User: What is the target, and where does the binder sit?

Advisor: It is a host attachment protein from Chloroflexota, possibly a single domain of it. The site spans helices, loops and a little strand, mixing nonpolar and charged side chains.

User: Here is the target: MTNNIGLWIDRKKAILVIQGKQGEEIQKIESGVERRIADRGTSHARSRYSAEHQQGDDQLDKKFTEQLNKFYDKVIAQLRRTEAVLIFGPGEAKSELEKRIAHGKVKVQIVGVETADKMTERQIATKVRNHFNKSIH

And the starting 64-residue minibinder: SAEDEARLQRIRQRLMEAHDALIRDLHRRGPVNPRQAFLITSAYEERLDALIDRLRAILEARAQ

Co-folded model of the target and the binder:
């Protein structure tokens, strides 16, 4: 079975538009890292430059990276039976996902990695539909 | 209006691109802590979206 997927991704969530025989399906996967950014306001920024806080920050850094990698792995799991994937979104997440796909076992063709700002699910679905309809060639 | 909304989103995009360029420049100058970069970017987005919302309210009030 072959599906095409277009996905919008940042470090907070991924919105996957799955185009298969029975039509289009939209799935949303969240990273959960947003809840952990509820560090307190400006007083924490002042204290974070202190040497006595550095070990606590290292643990938070490791947990952040673990949580982010788990998120990327959840997205990659949806690509196991996917022929082609279009990846787009803001910031660094699209490149981080692309790199993790390339080093993994999933055999999917990445047909594009494009910069995009935040989009509604409707805008995302339209972009994916237009891309794969034009790829008939 | 749809034209005003499109202009507001274009402004948001330009300001986000400037922030992303600054983060990329920091990466070129040395190691960047990914959690701290995420926190700074999230705070910037929150403040930018709040500004855009205030501008939208002003534009909507003038359409009355």
């Amino acid at each position: 079975m072959t599906n095409n997927i277009g996905l919008w991704i940042d470090r907070k969530k991924a919105i996957l538009v799955i185009q298969g025989k029975q039509g289009e399906e939209i799935q949303k996967i969240e990273s959960g890292v947003e809840r952990r950014i509820a560090d307190r306001g400006t007083s924490h920024a002042r204290s974070r430059y202190s040497a006595e806080h550095q070990q606590g920050d290292d643990q938070l850094d490791k947990k952040f990276t673990e949580q982010l990698n788990k998120f990327y792995d959840k997205v990659i799991a949806q690509l196991r039976r996917t022929e082609a994937v279009l990846i787009f979104g803001p910031g660094e997440a699209k490149s981080e996902l692309e790199k993790r796909i390339a080093h993994g076992k999933v055999k999917v063709q990445i047909v594009g990695v494009e910069t995009a700002d935040k989009m509604t699910e409707r805008q995302i679905a339209t972009k994916v539909r237009n891309h794969f309809n034009k790829s008939i060639h | 209006s749809a034209e005003d909304e499109a202009r507001l989103q274009r402004i948001r995009q330009r300001l986000m691109e400037a922030h992303d360029a600054l983060i990329r420049d920091l990466h070129r100058r040395g190691p960047v802590n990914p959690r701290q970069a995420f926190l700074i970017t999230s705070a910037y987005e929150e403040r930018l979206d709040a500004l855009i919302d205030r501008l939208r309210a002003i534009l909507e009030a003038r359409a009355q």

How do they meet?

Advisor: Binder Pro34, Arg35, Phe38 and Leu39 cover a target patch that includes Ile37, Leu60 and Phe64, while binder Arg12 and Asp49 pair with target Asp117 and Lys118. All structures and binding effects here are computed, not measured in a laboratory.

User: What happens on changing binder arginine 35 to tyrosine?

Advisor: Predicted binding is weaker. In the second helix, arginine forms salt bridges with target Asp57 and Asp61. Tyrosine keeps the packing against Leu60 and Phe64 and adds Ile37 and Asp61, but cannot pair charges. Binder Glu45 also loses its bridge to target Lys12.

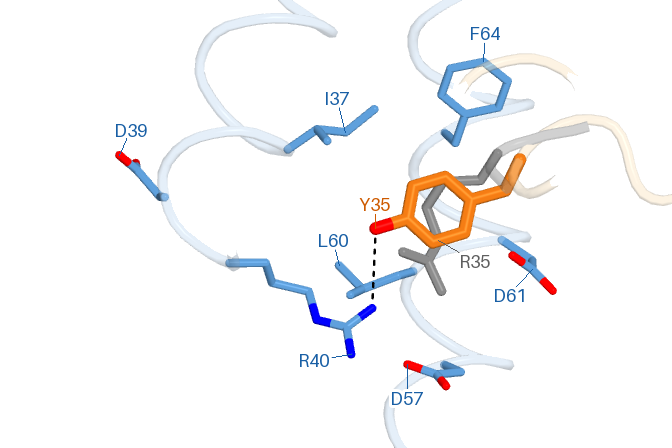
Arginine 35 to tyrosine near target Asp57, Asp61 and Phe64, with the old side chain gray, the new one orange and target residues blue. Here and below, any dashes link polar atoms that lie close in one sampled model; some don't hold up in repeat predictions, and the text doesn't count them.

User: And proline 34 to arginine?

Advisor: This is predicted to be tolerated, without gain. Arginine keeps proline's contact with target Phe64 and bridges to Glu96, but nearby Arg11 may repel it. The starting sequence remains the working design.

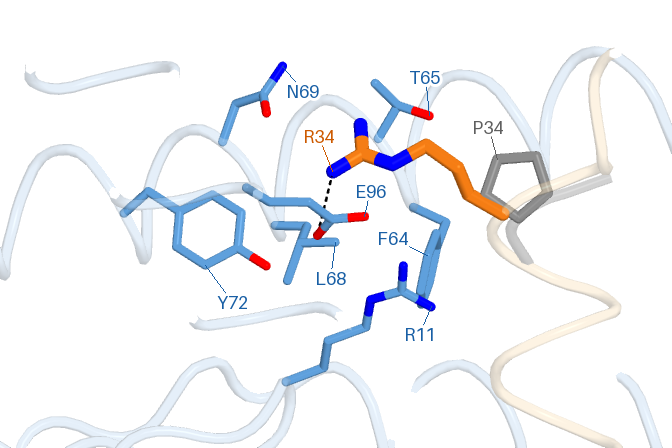
Proline 34 to arginine beside target Arg11, Phe64 and Glu96.

User: Glutamine 13 to asparagine?

Advisor: Predicted binding is about the same. In the first helix, glutamine grazes target Asp117; the shorter amide rests against it more fully, without evident benefit. Glutamine stays.

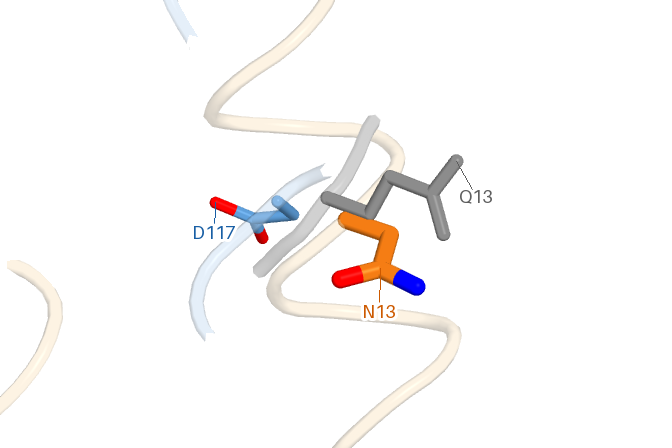
Glutamine 13 to asparagine beside target Asp117.

User: What about asparagine 33 to lysine with proline 34 to alanine?

Advisor: The pair is predicted to be harmless, though not adopted. Loop residue 33 loses its hydrogen bond to target Asp61, while alanine still meets Phe64. Binder Arg24 gains a bridge to target Glu92 and binder Glu45 loses its own, so the effects may cancel.

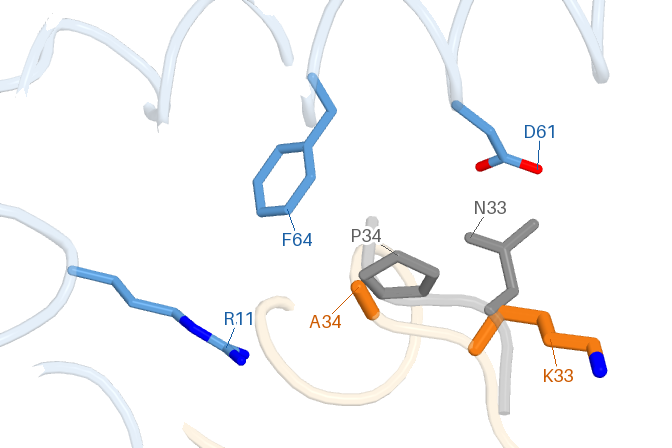
Asparagine 33 to lysine and proline 34 to alanine near target Asp61 and Phe64.

User: Arginine 12 to glutamine?

Advisor: That is predicted to be severely damaging. Arginine bridges from the first helix to target Asp117 and lies against Lys118 despite their shared charge. With neutral glutamine, the binder cannot be placed reliably, suggesting that this bridge is an anchor.

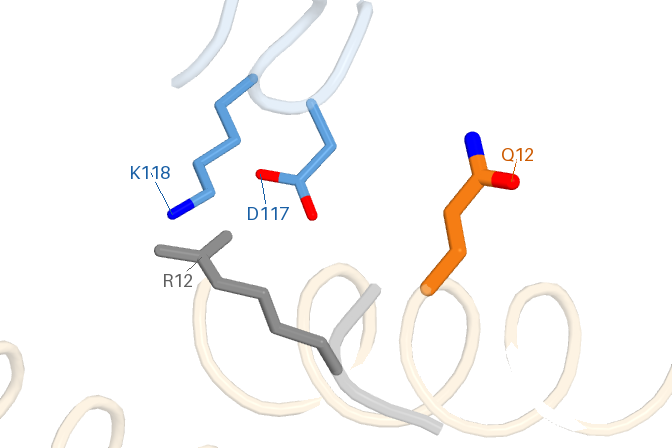
Arginine 12 to glutamine, overlaid on the earlier pose, near target Asp117 and Lys118.

User: Aspartate 20 to tyrosine?

Advisor: This variant is expected to be a stronger binder and becomes the working design. Aspartate only brushes target Gly91, whereas tyrosine lies against both Pro90 and Gly91. A flat ring plausibly suits this loop, where glycine leaves the backbone accessible.

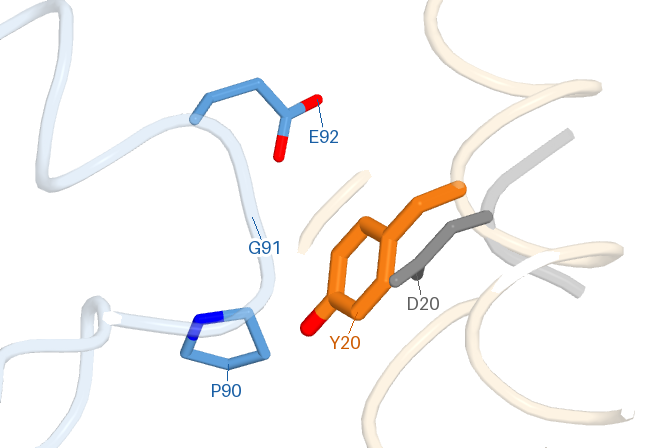
Aspartate 20 to tyrosine beside target Pro90 and Gly91.

User: How does proline 34 to arginine fare on this background?

Advisor: Now it is predicted to be advantageous, and it is kept. Arginine again retains target Phe64 and adds Glu96. At target Glu92, a bridge from binder Arg24 replaces a hydrogen bond from binder His27. That may contribute, but the local contacts do not explain the different outcome.

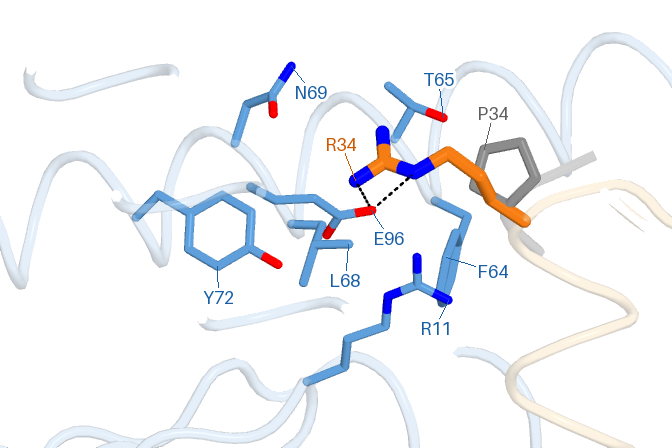
Proline 34 to arginine among target Arg11, Phe64 and Glu96.

User: Methionine 16 to isoleucine?

Advisor: Weaker binding is predicted. Both side chains only skim target Asp117, but binder Gln13 loses its packing there. Branched isoleucine may subtly shift the first helix.

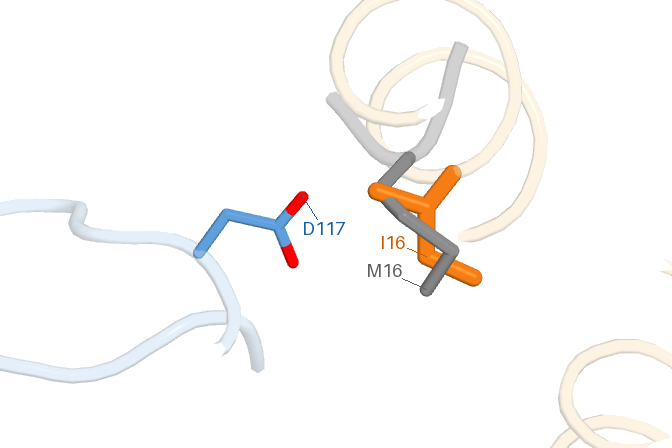
Methionine 16 to isoleucine near target Asp117.

User: Arginine 34 to tyrosine with glutamate 45 to leucine?

Advisor: Together they are predicted to be very harmful, leaving no dependable bound arrangement. They remove the charge that pairs with target Glu96 and an acid lying loosely by target Lys12 and Lys118. Either loss could matter.

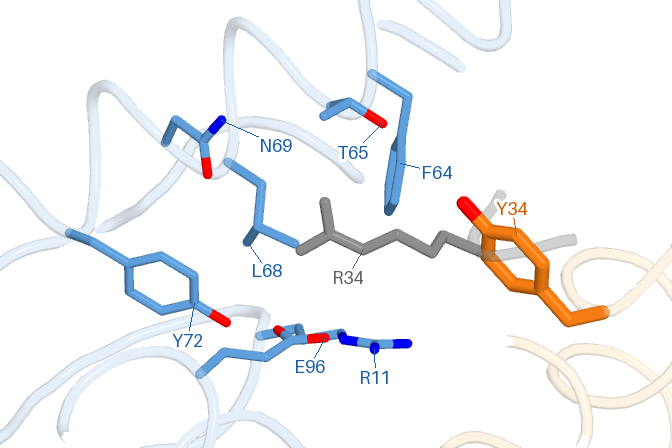
Arginine 34 to tyrosine, overlaid on the earlier pose, near target Phe64 and Glu96.

User: Tyrosine 20 to aspartate with arginine 34 to glutamine?

Advisor: A weaker binder is expected. Aspartate hydrogen-bonds to the backbone of target Gly91 but gives up Pro90. Glutamine keeps target Phe64 and trades the Glu96 bridge for a hydrogen bond to Thr65. The new bonds apparently do not compensate.

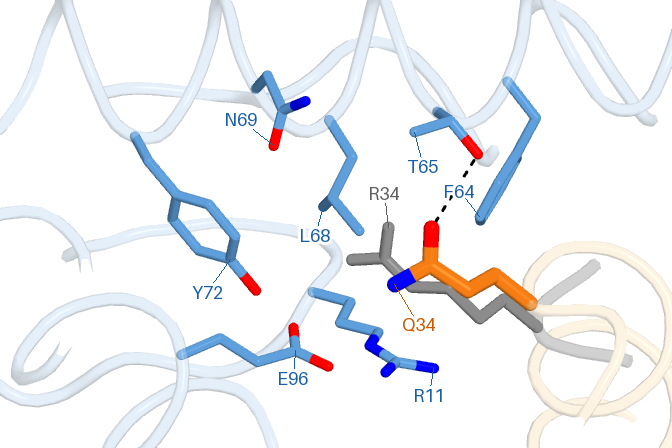
Arginine 34 to glutamine near target Phe64, Thr65 and Glu96.

User: Arginine 34 to isoleucine with phenylalanine 38 to lysine?

Advisor: Predicted binding is far weaker, and the binder's placement becomes uncertain. Isoleucine cannot bridge to target Glu96. Lysine replaces a ring nestled among target Val33, Ile37 and Phe64 with a charge that Arg11 and Lys12 could repel. The two effects cannot be separated.

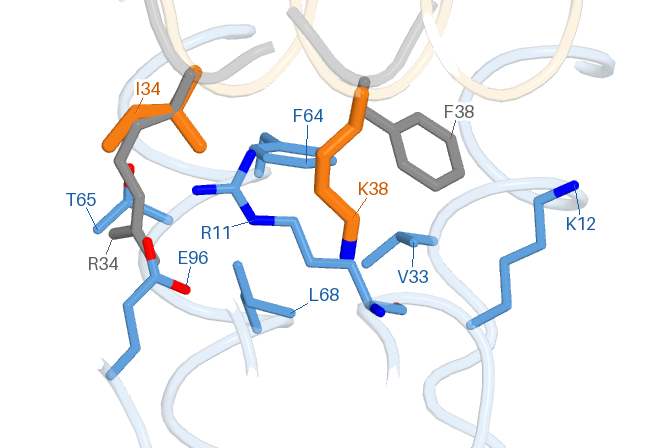
Arginine 34 to isoleucine and phenylalanine 38 to lysine, overlaid on the earlier pose, near target Lys12, Phe64 and Glu96.

User: Serine 1 to glycine with arginine 35 to tyrosine?

Advisor: This combination is predicted to be helpful, and both changes join the working design. Residue 1 makes no lasting target contact either way. Tyrosine keeps target Leu60 and Phe64, exchanging the Asp61 bridge for packing and a backbone hydrogen bond. Here arginine already lacks its Asp57 bridge, so replacing it may cost less than before, though glycine could also contribute.

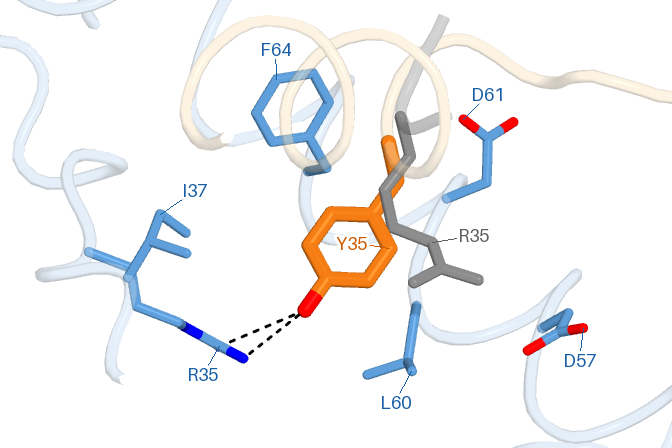
Arginine 35 to tyrosine beside target Leu60, Asp61 and Phe64.

User: Asparagine 33 to lysine with alanine 37 to tryptophan?

Advisor: The variant is expected to bind more weakly. Lysine keeps asparagine's contact with target Asp61 and adds a bridge to Asp58. Alanine grazes target Arg11, while bulky tryptophan finds no steady partner. With contacts mostly gained, the cause is unclear.

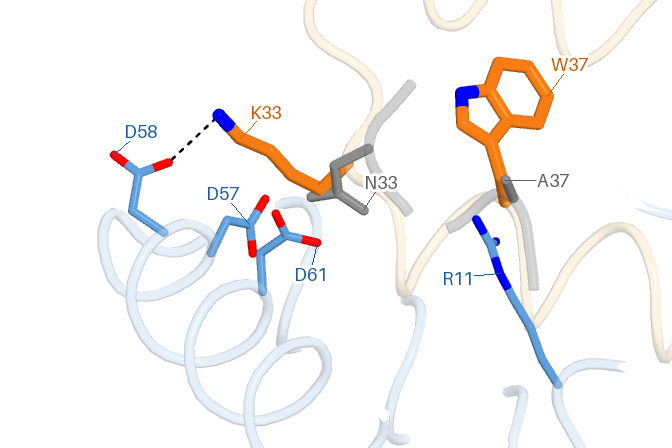
Asparagine 33 to lysine and alanine 37 to tryptophan near target Arg11, Asp58 and Asp61.

User: Asparagine 33 to tyrosine with arginine 34 to tyrosine?

Advisor: These are predicted to be damaging. Residue 33 loosens its contact with target Asp61. Residue 34 keeps target Phe64 and a backbone bond to Asp61 but loses Leu68 and the Glu96 bridge. Gains elsewhere, including a hydrogen bond from binder Ser42 to target Lys12, seem insufficient.

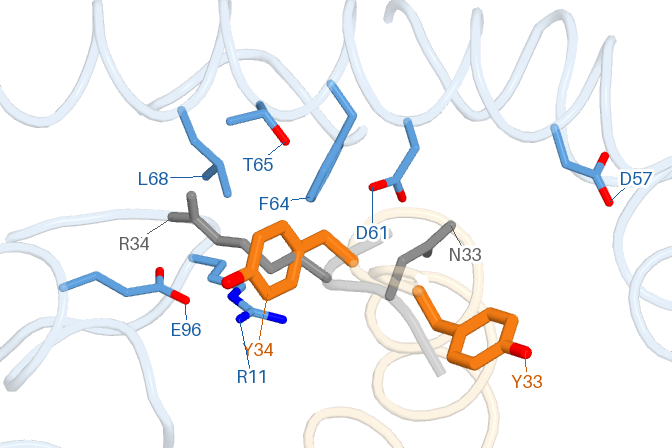
Asparagine 33 and arginine 34, both changed to tyrosine, near target Asp61, Leu68 and Glu96.

User: Leucine 22 to arginine with proline 31 to arginine?

Advisor: Stronger binding is predicted, so both are carried forward. Neither the first-helix position nor the loop position steadily touches the target, before or after. Binder Gln13 gains a backbone hydrogen bond to target Asp117, but any benefit from the arginines appears indirect.

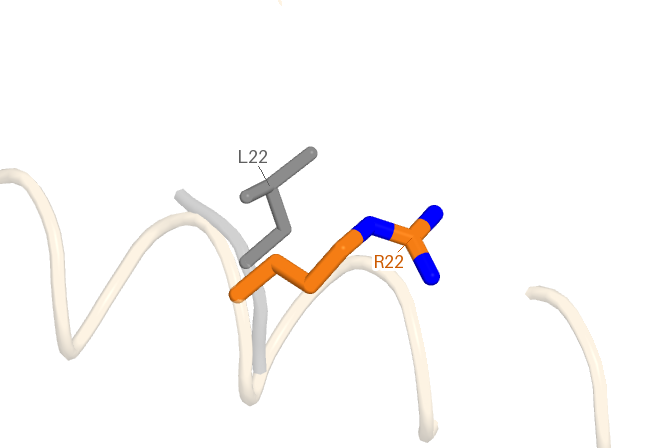
Leucine 22 to arginine, with no target residue close enough to draw.

User: Tyrosine 20 to valine with arginine 34 to phenylalanine?

Advisor: The result is expected to be a much weaker binder. Small valine loses target Pro90 and Gly91. Phenylalanine meets target Arg11, Phe64 and Leu68 but cannot bridge to Glu96, and binder Gln13 lets go of target Asp117. These losses probably add up.

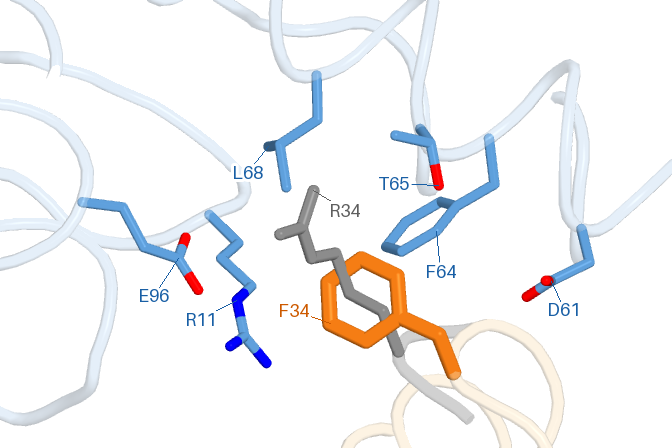
Arginine 34 to phenylalanine near target Phe64, Leu68 and Glu96.

User: Which design is best overall?

Advisor: The working design, carrying Gly1, Tyr20, Arg22, Arg31, Arg34 and Tyr35, has a confidently modelled interface and is predicted to bind far more strongly than the start: GAEDEARLQRIRQRLMEAHYARIRDLHRRGRVNRYQAFLITSAYEERLDALIDRLRAILEARAQ

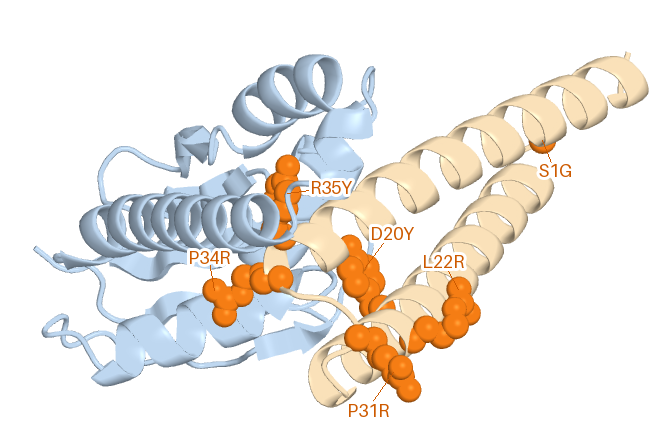
The final complex, with the target pale blue, the binder pale orange and side chains differing from the start as orange spheres.

User: What does this target want from a binder?

Advisor: The predictions favor a positive side chain at binder position 12 for target Asp117, an aromatic ring at 20 against Pro90 and Gly91, and arginine at 34 spanning Phe64 and Glu96. Binder Phe38 and Leu39 cover the nonpolar patch around target Ile37, joined by Tyr35, whose value seems to depend on its background. Binder Arg24 and Asp49 pair with target Glu92 and Lys118, though neither is tested directly.

The predictions argue against neutralizing binder Arg12 or putting isoleucine at 16. Evidence from paired changes also cautions against shrinking Tyr20, removing the charge at 34, placing lysine at 38, or adding bulky rings at 33 or 37.